# Fitting a helical minibinder to a DUF402 domain

How can a helix grip a surface of β-strands and loops where aromatic rings lie among charged side chains? That is the problem posed by this site on a bacterial DUF402 domain-containing protein. A binder has to cover the oily patches while accommodating the polar groups around them.

Target sequence: MDVRTARARPGARVLLRATKYDGTAHWLQPFRVLSDDGNLLVTAYRARTPIYTSRGEFRSPYDSIVYFWRDRWYNVFRLSRPGCRTALWYCNVTTPPTFDGCQIGYIDLDLDVKVYPGGCIELLDEDEFEAHRVAYGYPEHVVANARRAAEEVARLAREHRFPFSCG

Starting binder, 77 residues: MSKYLNLTEDHIFAIDFILFHVWAKNGGKFSPEKDREEMLKSFRKYIRRQFGNSATEELIEKGFEELLEEFKKEIKR

Here is the predicted structure of the unmutated complex.
Amino acid sequence: MDVRTARARPGARVLLRATKYDGTAHWLQPFRVLSDDGNLLVTAYRARTPIYTSRGEFRSPYDSIVYFWRDRWYNVFRLSRPGCRTALWYCNVTTPPTFDGCQIGYIDLDLDVKVYPGGCIELLDEDEFEAHRVAYGYPEHVVANARRAAEEVARLAREHRFPFSCG
Amino acid sequence: MSKYLNLTEDHIFAIDFILFHVWAKNGGKFSPEKDREEMLKSFRKYIRRQFGNSATEELIEKGFEELLEEFKKEIKR
Repeated sequence: MDVRTARARPGARVLLRATKYDGTAHWLQPFRVLSDDGNLLVTAYRARTPIYTSRGEFRSPYDSIVYFWRDRWYNVFRLSRPGCRTALWYCNVTTPPTFDGCQIGYIDLDLDVKVYPGGCIELLDEDEFEAHRVAYGYPEHVVANARRAAEEVARLAREHRFPFSCG
Repeated sequence: MSKYLNLTEDHIFAIDFILFHVWAKNGGKFSPEKDREEMLKSFRKYIRRQFGNSATEELIEKGFEELLEEFKKEIKR
């Protein structure tokens, strides 16, 4: 079965499994599905739900709505404090996600874009990206897509385009 | 409310996330002394963008220590 054609039903529970390029670190975060149109998968994380990582377990104090596109090299977390409407956006540059109906999988490619309350946009971890590019031997197409993805998601944020127009 | 920086609620949310993000990258096994330098670097960058030169290095460092102490209390709850 082609995993790109699996669709989740609203209310389904799914698990994000994110890793670094060499597979040595992982991040396991449970989500509830809000919608899935076959390309865009939208999920929710409720504050204080356990998140499991290779370095330990913790609980985020934020609610989030997370946007995964099957054909994009980024995802977008809309973070909010419970009971508050103000959003902070955290965007990960990744390989395009896989989804098998139960698990979302991707490789984290180090670059992040933050959009703070008030609209200030920050690109992060360029030094980590360059170090890992060399250490892990990122193929040229991975480097090109990662850099393009960071610029694209920052542009969407700056222009208040979906999903940043939602709040 | 910070004694050293004129912070809005939006600023506080951004700062709380900055500190949380560093803490979460260490798997929630917080070592304030080990994480402090990374937190301060990110905090300074954010404050400089918000306040420019009106936030002196002294005010940045004092504000950071104040907010780090509040963060330490929060993660112990």

All structures and binding effects here are predicted from computer models, not measured. Each mutation is made in the binder and judged against the parent sequence, the best design up to that point.

## 1. F17→A

Is the target predicted to be bound less tightly after F17→A? Yes, far less tightly. F17, in the binder's first helix, rests against the target's Y62, L79, L88, Y90 and K114, and its backbone hydrogen-bonds to Y62. The alanine mutant finds no reliable placement, probably because a methyl group cannot fill the ring's space.

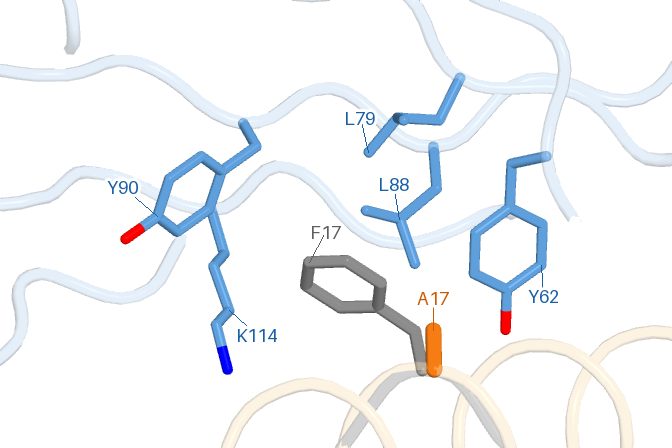
F17→A laid onto the parent's pose by target Y62, L79, L88, Y90 and K114, with the old side chain gray, the new one orange and target residues blue. These views use one predicted model apiece and draw its polar contacts as dashes; the text counts only contacts that most of the models share.

## 2. F20→V

Does the F20→V mutant retain less predicted affinity than the parent sequence? Yes, much less. One helical turn beyond F17, F20 covers the target's F58, S60, P61 and Y62. Valine is hydrophobic too, but seems too short to span this patch, and the modelled complex becomes uncertain.

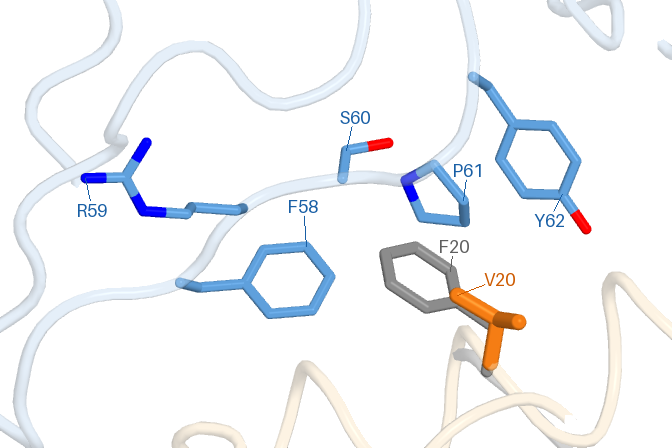
F20→V beside target F58, R59, S60, P61 and Y62.

## 3. I18→V

What happens to predicted binding in the I18→V mutant? It likely goes down. Both side chains touch the target's Y116 from the first helix. Valine is one carbon smaller and may meet that ring less closely.

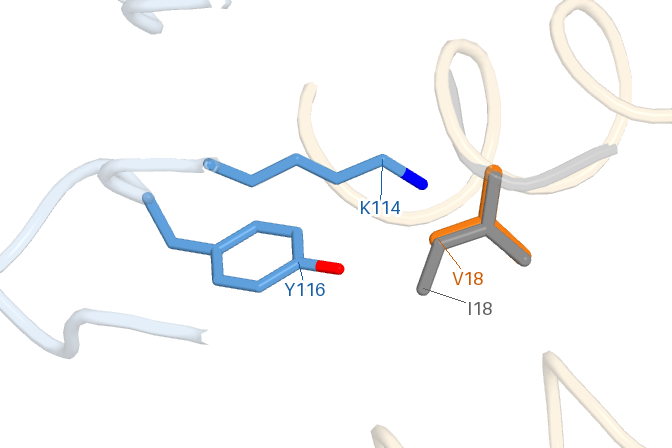
I18→V with target K114 and Y116.

## 4. Y46→K

Does Y46→K leave predicted binding intact? No, it impairs it severely. Y46 leans on the target's Y116 from the second helix, and the lysine mutant has no dependable docking position. A flexible, charged chain is presumably a poor substitute for one ring lying against another.

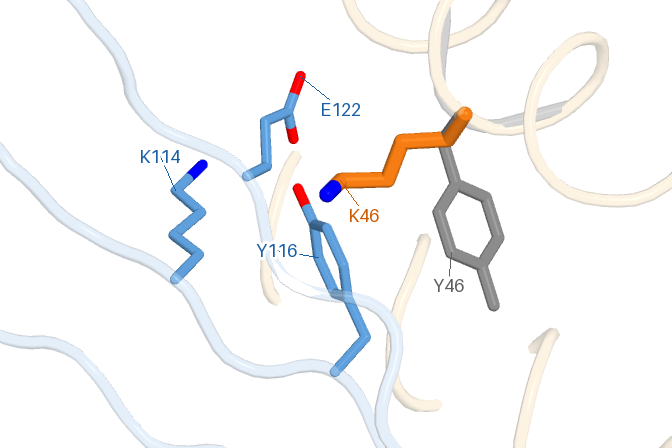
Y46→K placed on the parent's pose, near target K114, Y116 and E122.

## 5. D16→G

Is the target expected to be held less tightly after D16→G? No, more tightly. D16, in the first helix, only grazes the target's Y62, whereas G16 hydrogen-bonds to it through the backbone. Glycine usually destabilizes helices, but removing the carboxylate may let this one settle closer.

Elsewhere, the binder's E74 gains a salt bridge and its R77 a backbone hydrogen bond, both to target R48. The binder's E9 loses its salt bridge to target R81, and its K45 and R49 stop packing against target E122. This mutant becomes the parent sequence.

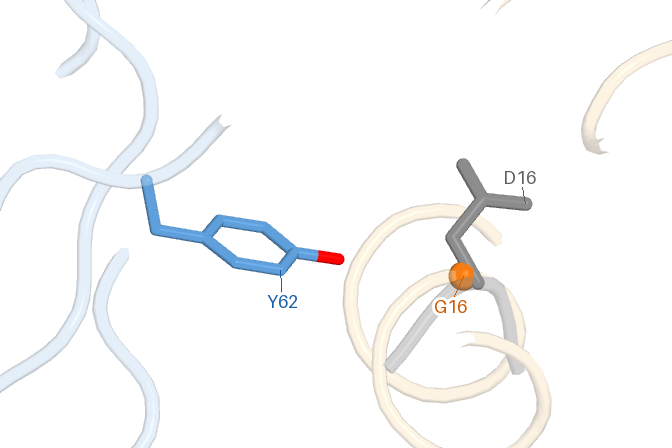
D16→G next to target Y62.

## 6. F20→L

Does the F20→L mutant keep less modelled affinity than its parent? Yes, far less. Leucine touches the same four target residues as phenylalanine, and the binder even adds contacts from A24 to target W27 and from R49 to target E122. However, the binder's G16, K29 and R77 lose their hydrogen bonds to the target. Together with the valine result, this suggests that a flat ring seats the helix better than a branched chain.

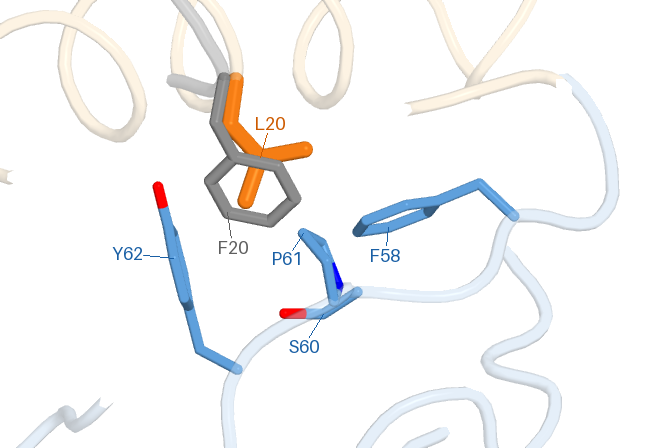
F20→L against target F58, S60, P61 and Y62.

## 7. F17→M

What happens to computed binding with F17→M? It likely falls. Methionine still reaches the target's Y62, L79 and L88, but misses Y90 and K114, and the backbone bond from position 17 to Y62 disappears. The binder regains its E9 salt bridge and loses its R77 hydrogen bond. A slender sulfur-containing chain appears to replace only part of the ring.

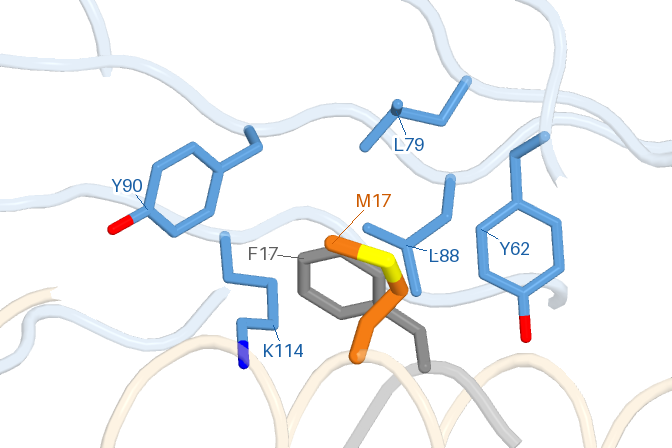
F17→M among target Y62, L79, L88, Y90 and K114.

## 8. A24→Q

Does A24→Q leave binding intact in the model? No, it weakens it greatly. A24, late in the first helix, sits against the target's F58. Glutamine touches both F58 and W27, but the hydrogen bonds from the binder's G16, K29 and R77 are lost. The larger, polar side chain may nudge the helix out of position.

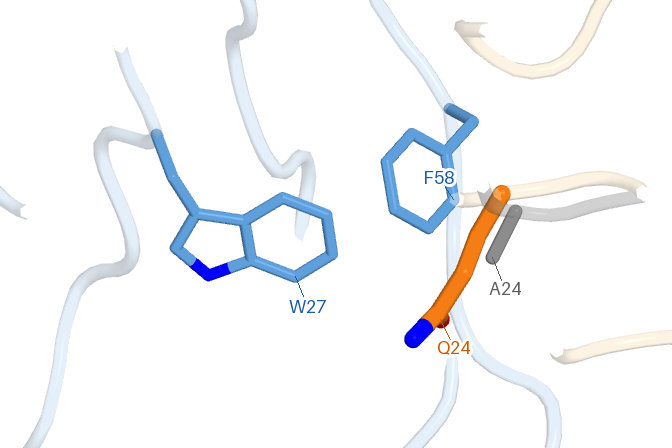
A24→Q beside target W27 and F58.

## 9. R77→Q

Will the target be bound less tightly after R77→Q? Yes, much less tightly, the prediction says. R77, the binder's last residue, hydrogen-bonds through its backbone to target R48, although its positive charge lies close to target R48 and R81. Glutamine merely brushes target R55, and the binder's G16 loses its bond to Y62. Any relief from charge repulsion may be outweighed by a shifted pose.

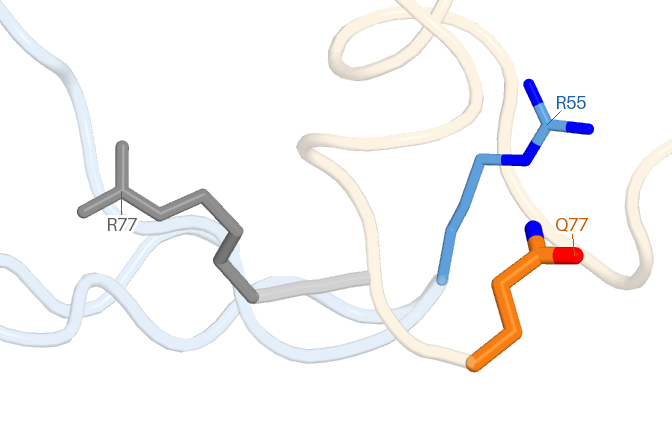
R77→Q near target R55, with the old binder laid onto the new pose.

## 10. R77→E

Is the R77→E mutant expected to retain less affinity than the parent sequence? Yes, far less. A negative charge ought to suit the target's R48 and R81, yet no trustworthy arrangement of the complex emerges. The parent's contacts do not explain this result.

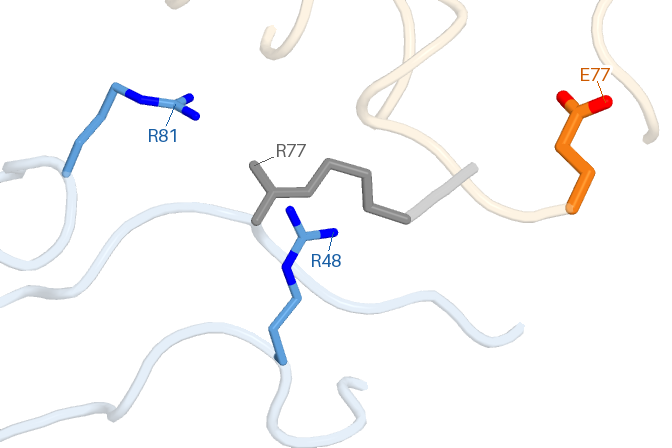
R77→E overlaid on the parent's pose, by target R48 and R81.

## 11. F20→Y

What happens to predicted binding in the F20→Y mutant? It likely stays put. Tyrosine keeps all four packing partners and adds a hydrogen bond to the target's S60, consistent with this position needing an aromatic ring. The binder's R77 loses its hydrogen bond, so that bond seems dispensable. With no clear gain, the parent keeps F20.

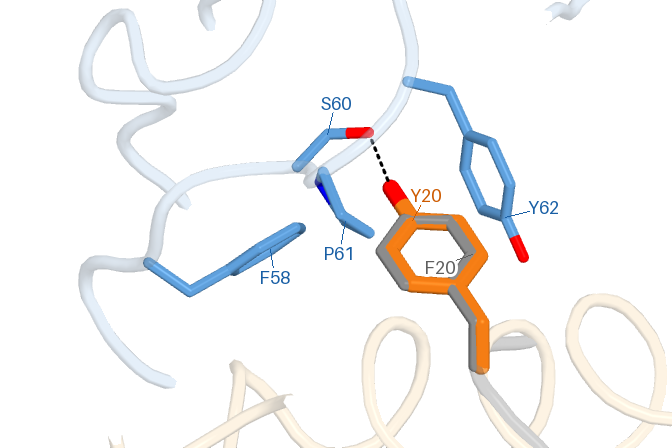
F20→Y with target F58, S60, P61 and Y62.

## 12. K45→P

Does K45→P leave modelled binding intact? No, it impairs it badly. K45 forms a salt bridge from the second helix to the target's E122, and the proline mutant cannot be placed with confidence. Proline both removes the charge and disrupts helical hydrogen bonding, so either could be responsible.

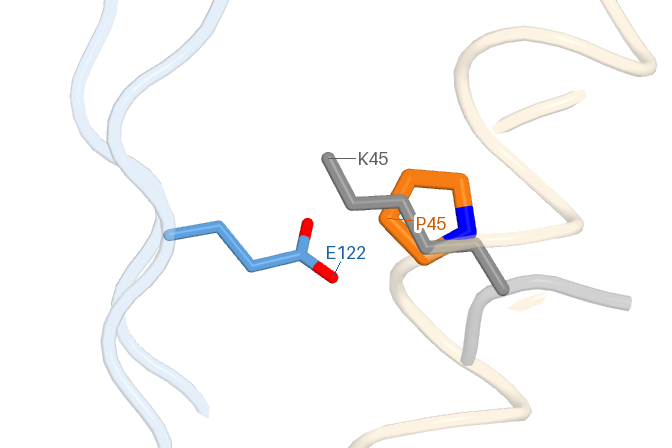
K45→P superimposed on the parent's pose, near target E122.

## 13. F17→L

Is a looser hold on the target predicted after F17→L? Yes, a far looser one. Phenylalanine contacts five target residues, while leucine yields no convincing bound structure. It may fare worse than methionine because it is shorter and less adaptable, and it also lacks the ring's broad face.

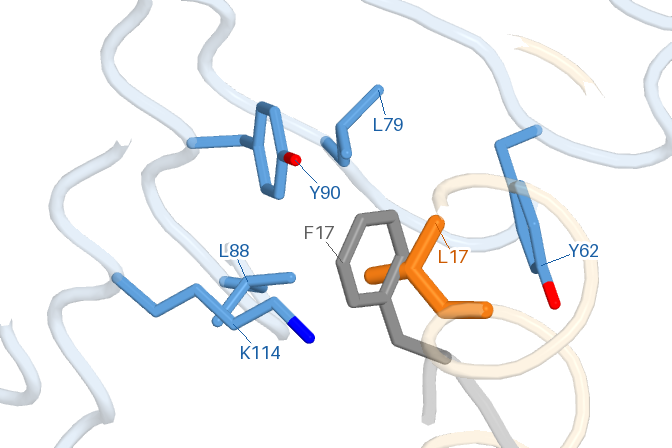
F17→L set onto the parent's pose, among target Y62, L79, L88, Y90 and K114.

## 14. H21→Q

Does the H21→Q mutant retain less computed affinity than its parent? No, it holds more. H21, in the first helix, lies against the target's Y90 and hydrogen-bonds to it. Glutamine gives up those contacts and bonds to target K114 instead. Its flexible, neutral amide is plausibly a good acceptor for the lysine's charged amino group. This mutant, which also carries G16, becomes the parent sequence.

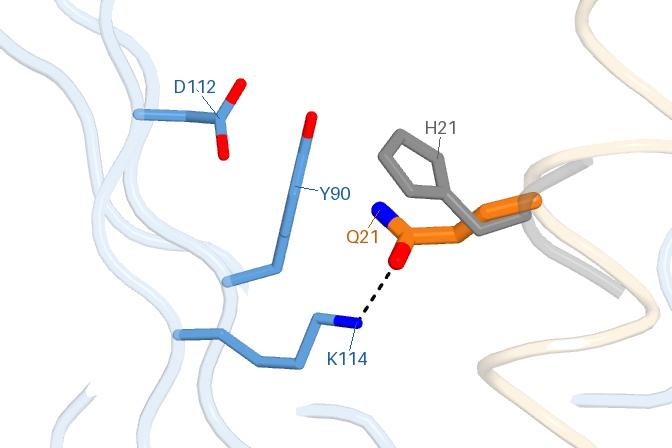
H21→Q near target Y90, D112 and K114.

## 15. I18→Q

What happens to expected binding with I18→Q? It likely stays about the same. Isoleucine's nonpolar contact with the target's Y116 gives way to a hydrogen bond with that residue. Since valine does worse, reaching Y116 well may matter more than the kind of contact made. The parent keeps I18.

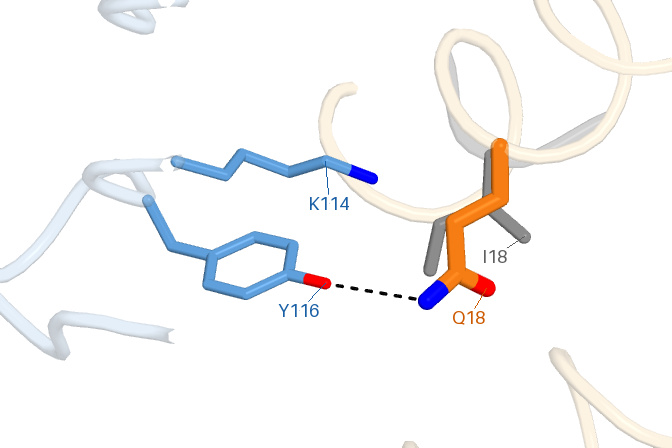
I18→Q beside target K114 and Y116.

## Which design comes out best?

The best design carries D16→G and H21→Q. Its predicted binding is far better than that of the starting binder, and its interface is modelled with confidence.

Final binder: MSKYLNLTEDHIFAIGFILFQVWAKNGGKFSPEKDREEMLKSFRKYIRRQFGNSATEELIEKGFEELLEEFKKEIKR

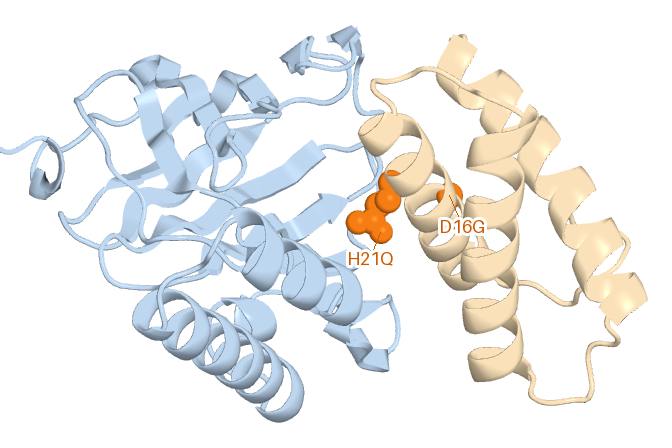
The final complex, with the target pale blue, the binder pale orange and the side chains that differ from the start as orange spheres.

## What does this target want from a binder?

The predictions favor an aromatic core on the binder's first helix: phenylalanine at 17, facing target Y62, L79, L88, Y90 and K114, and phenylalanine or tyrosine at 20, over target F58, S60, P61 and Y62. The binder's F13 also packs broadly, though it is untested.

Around this core, the models prefer glycine at binder position 16, a small alanine at 24 and glutamine at 21 to meet target K114. Target Y116 is well served by the binder's Y46 together with isoleucine or glutamine at 18. Keeping the binder's K45 opposite target E122 is also favored, as is its R77, for unclear reasons.

The predictions argue against non-aromatic replacements at 17, 20 or 46, valine at 18, glutamine at 24, proline at 45, and glutamine or glutamate at 77.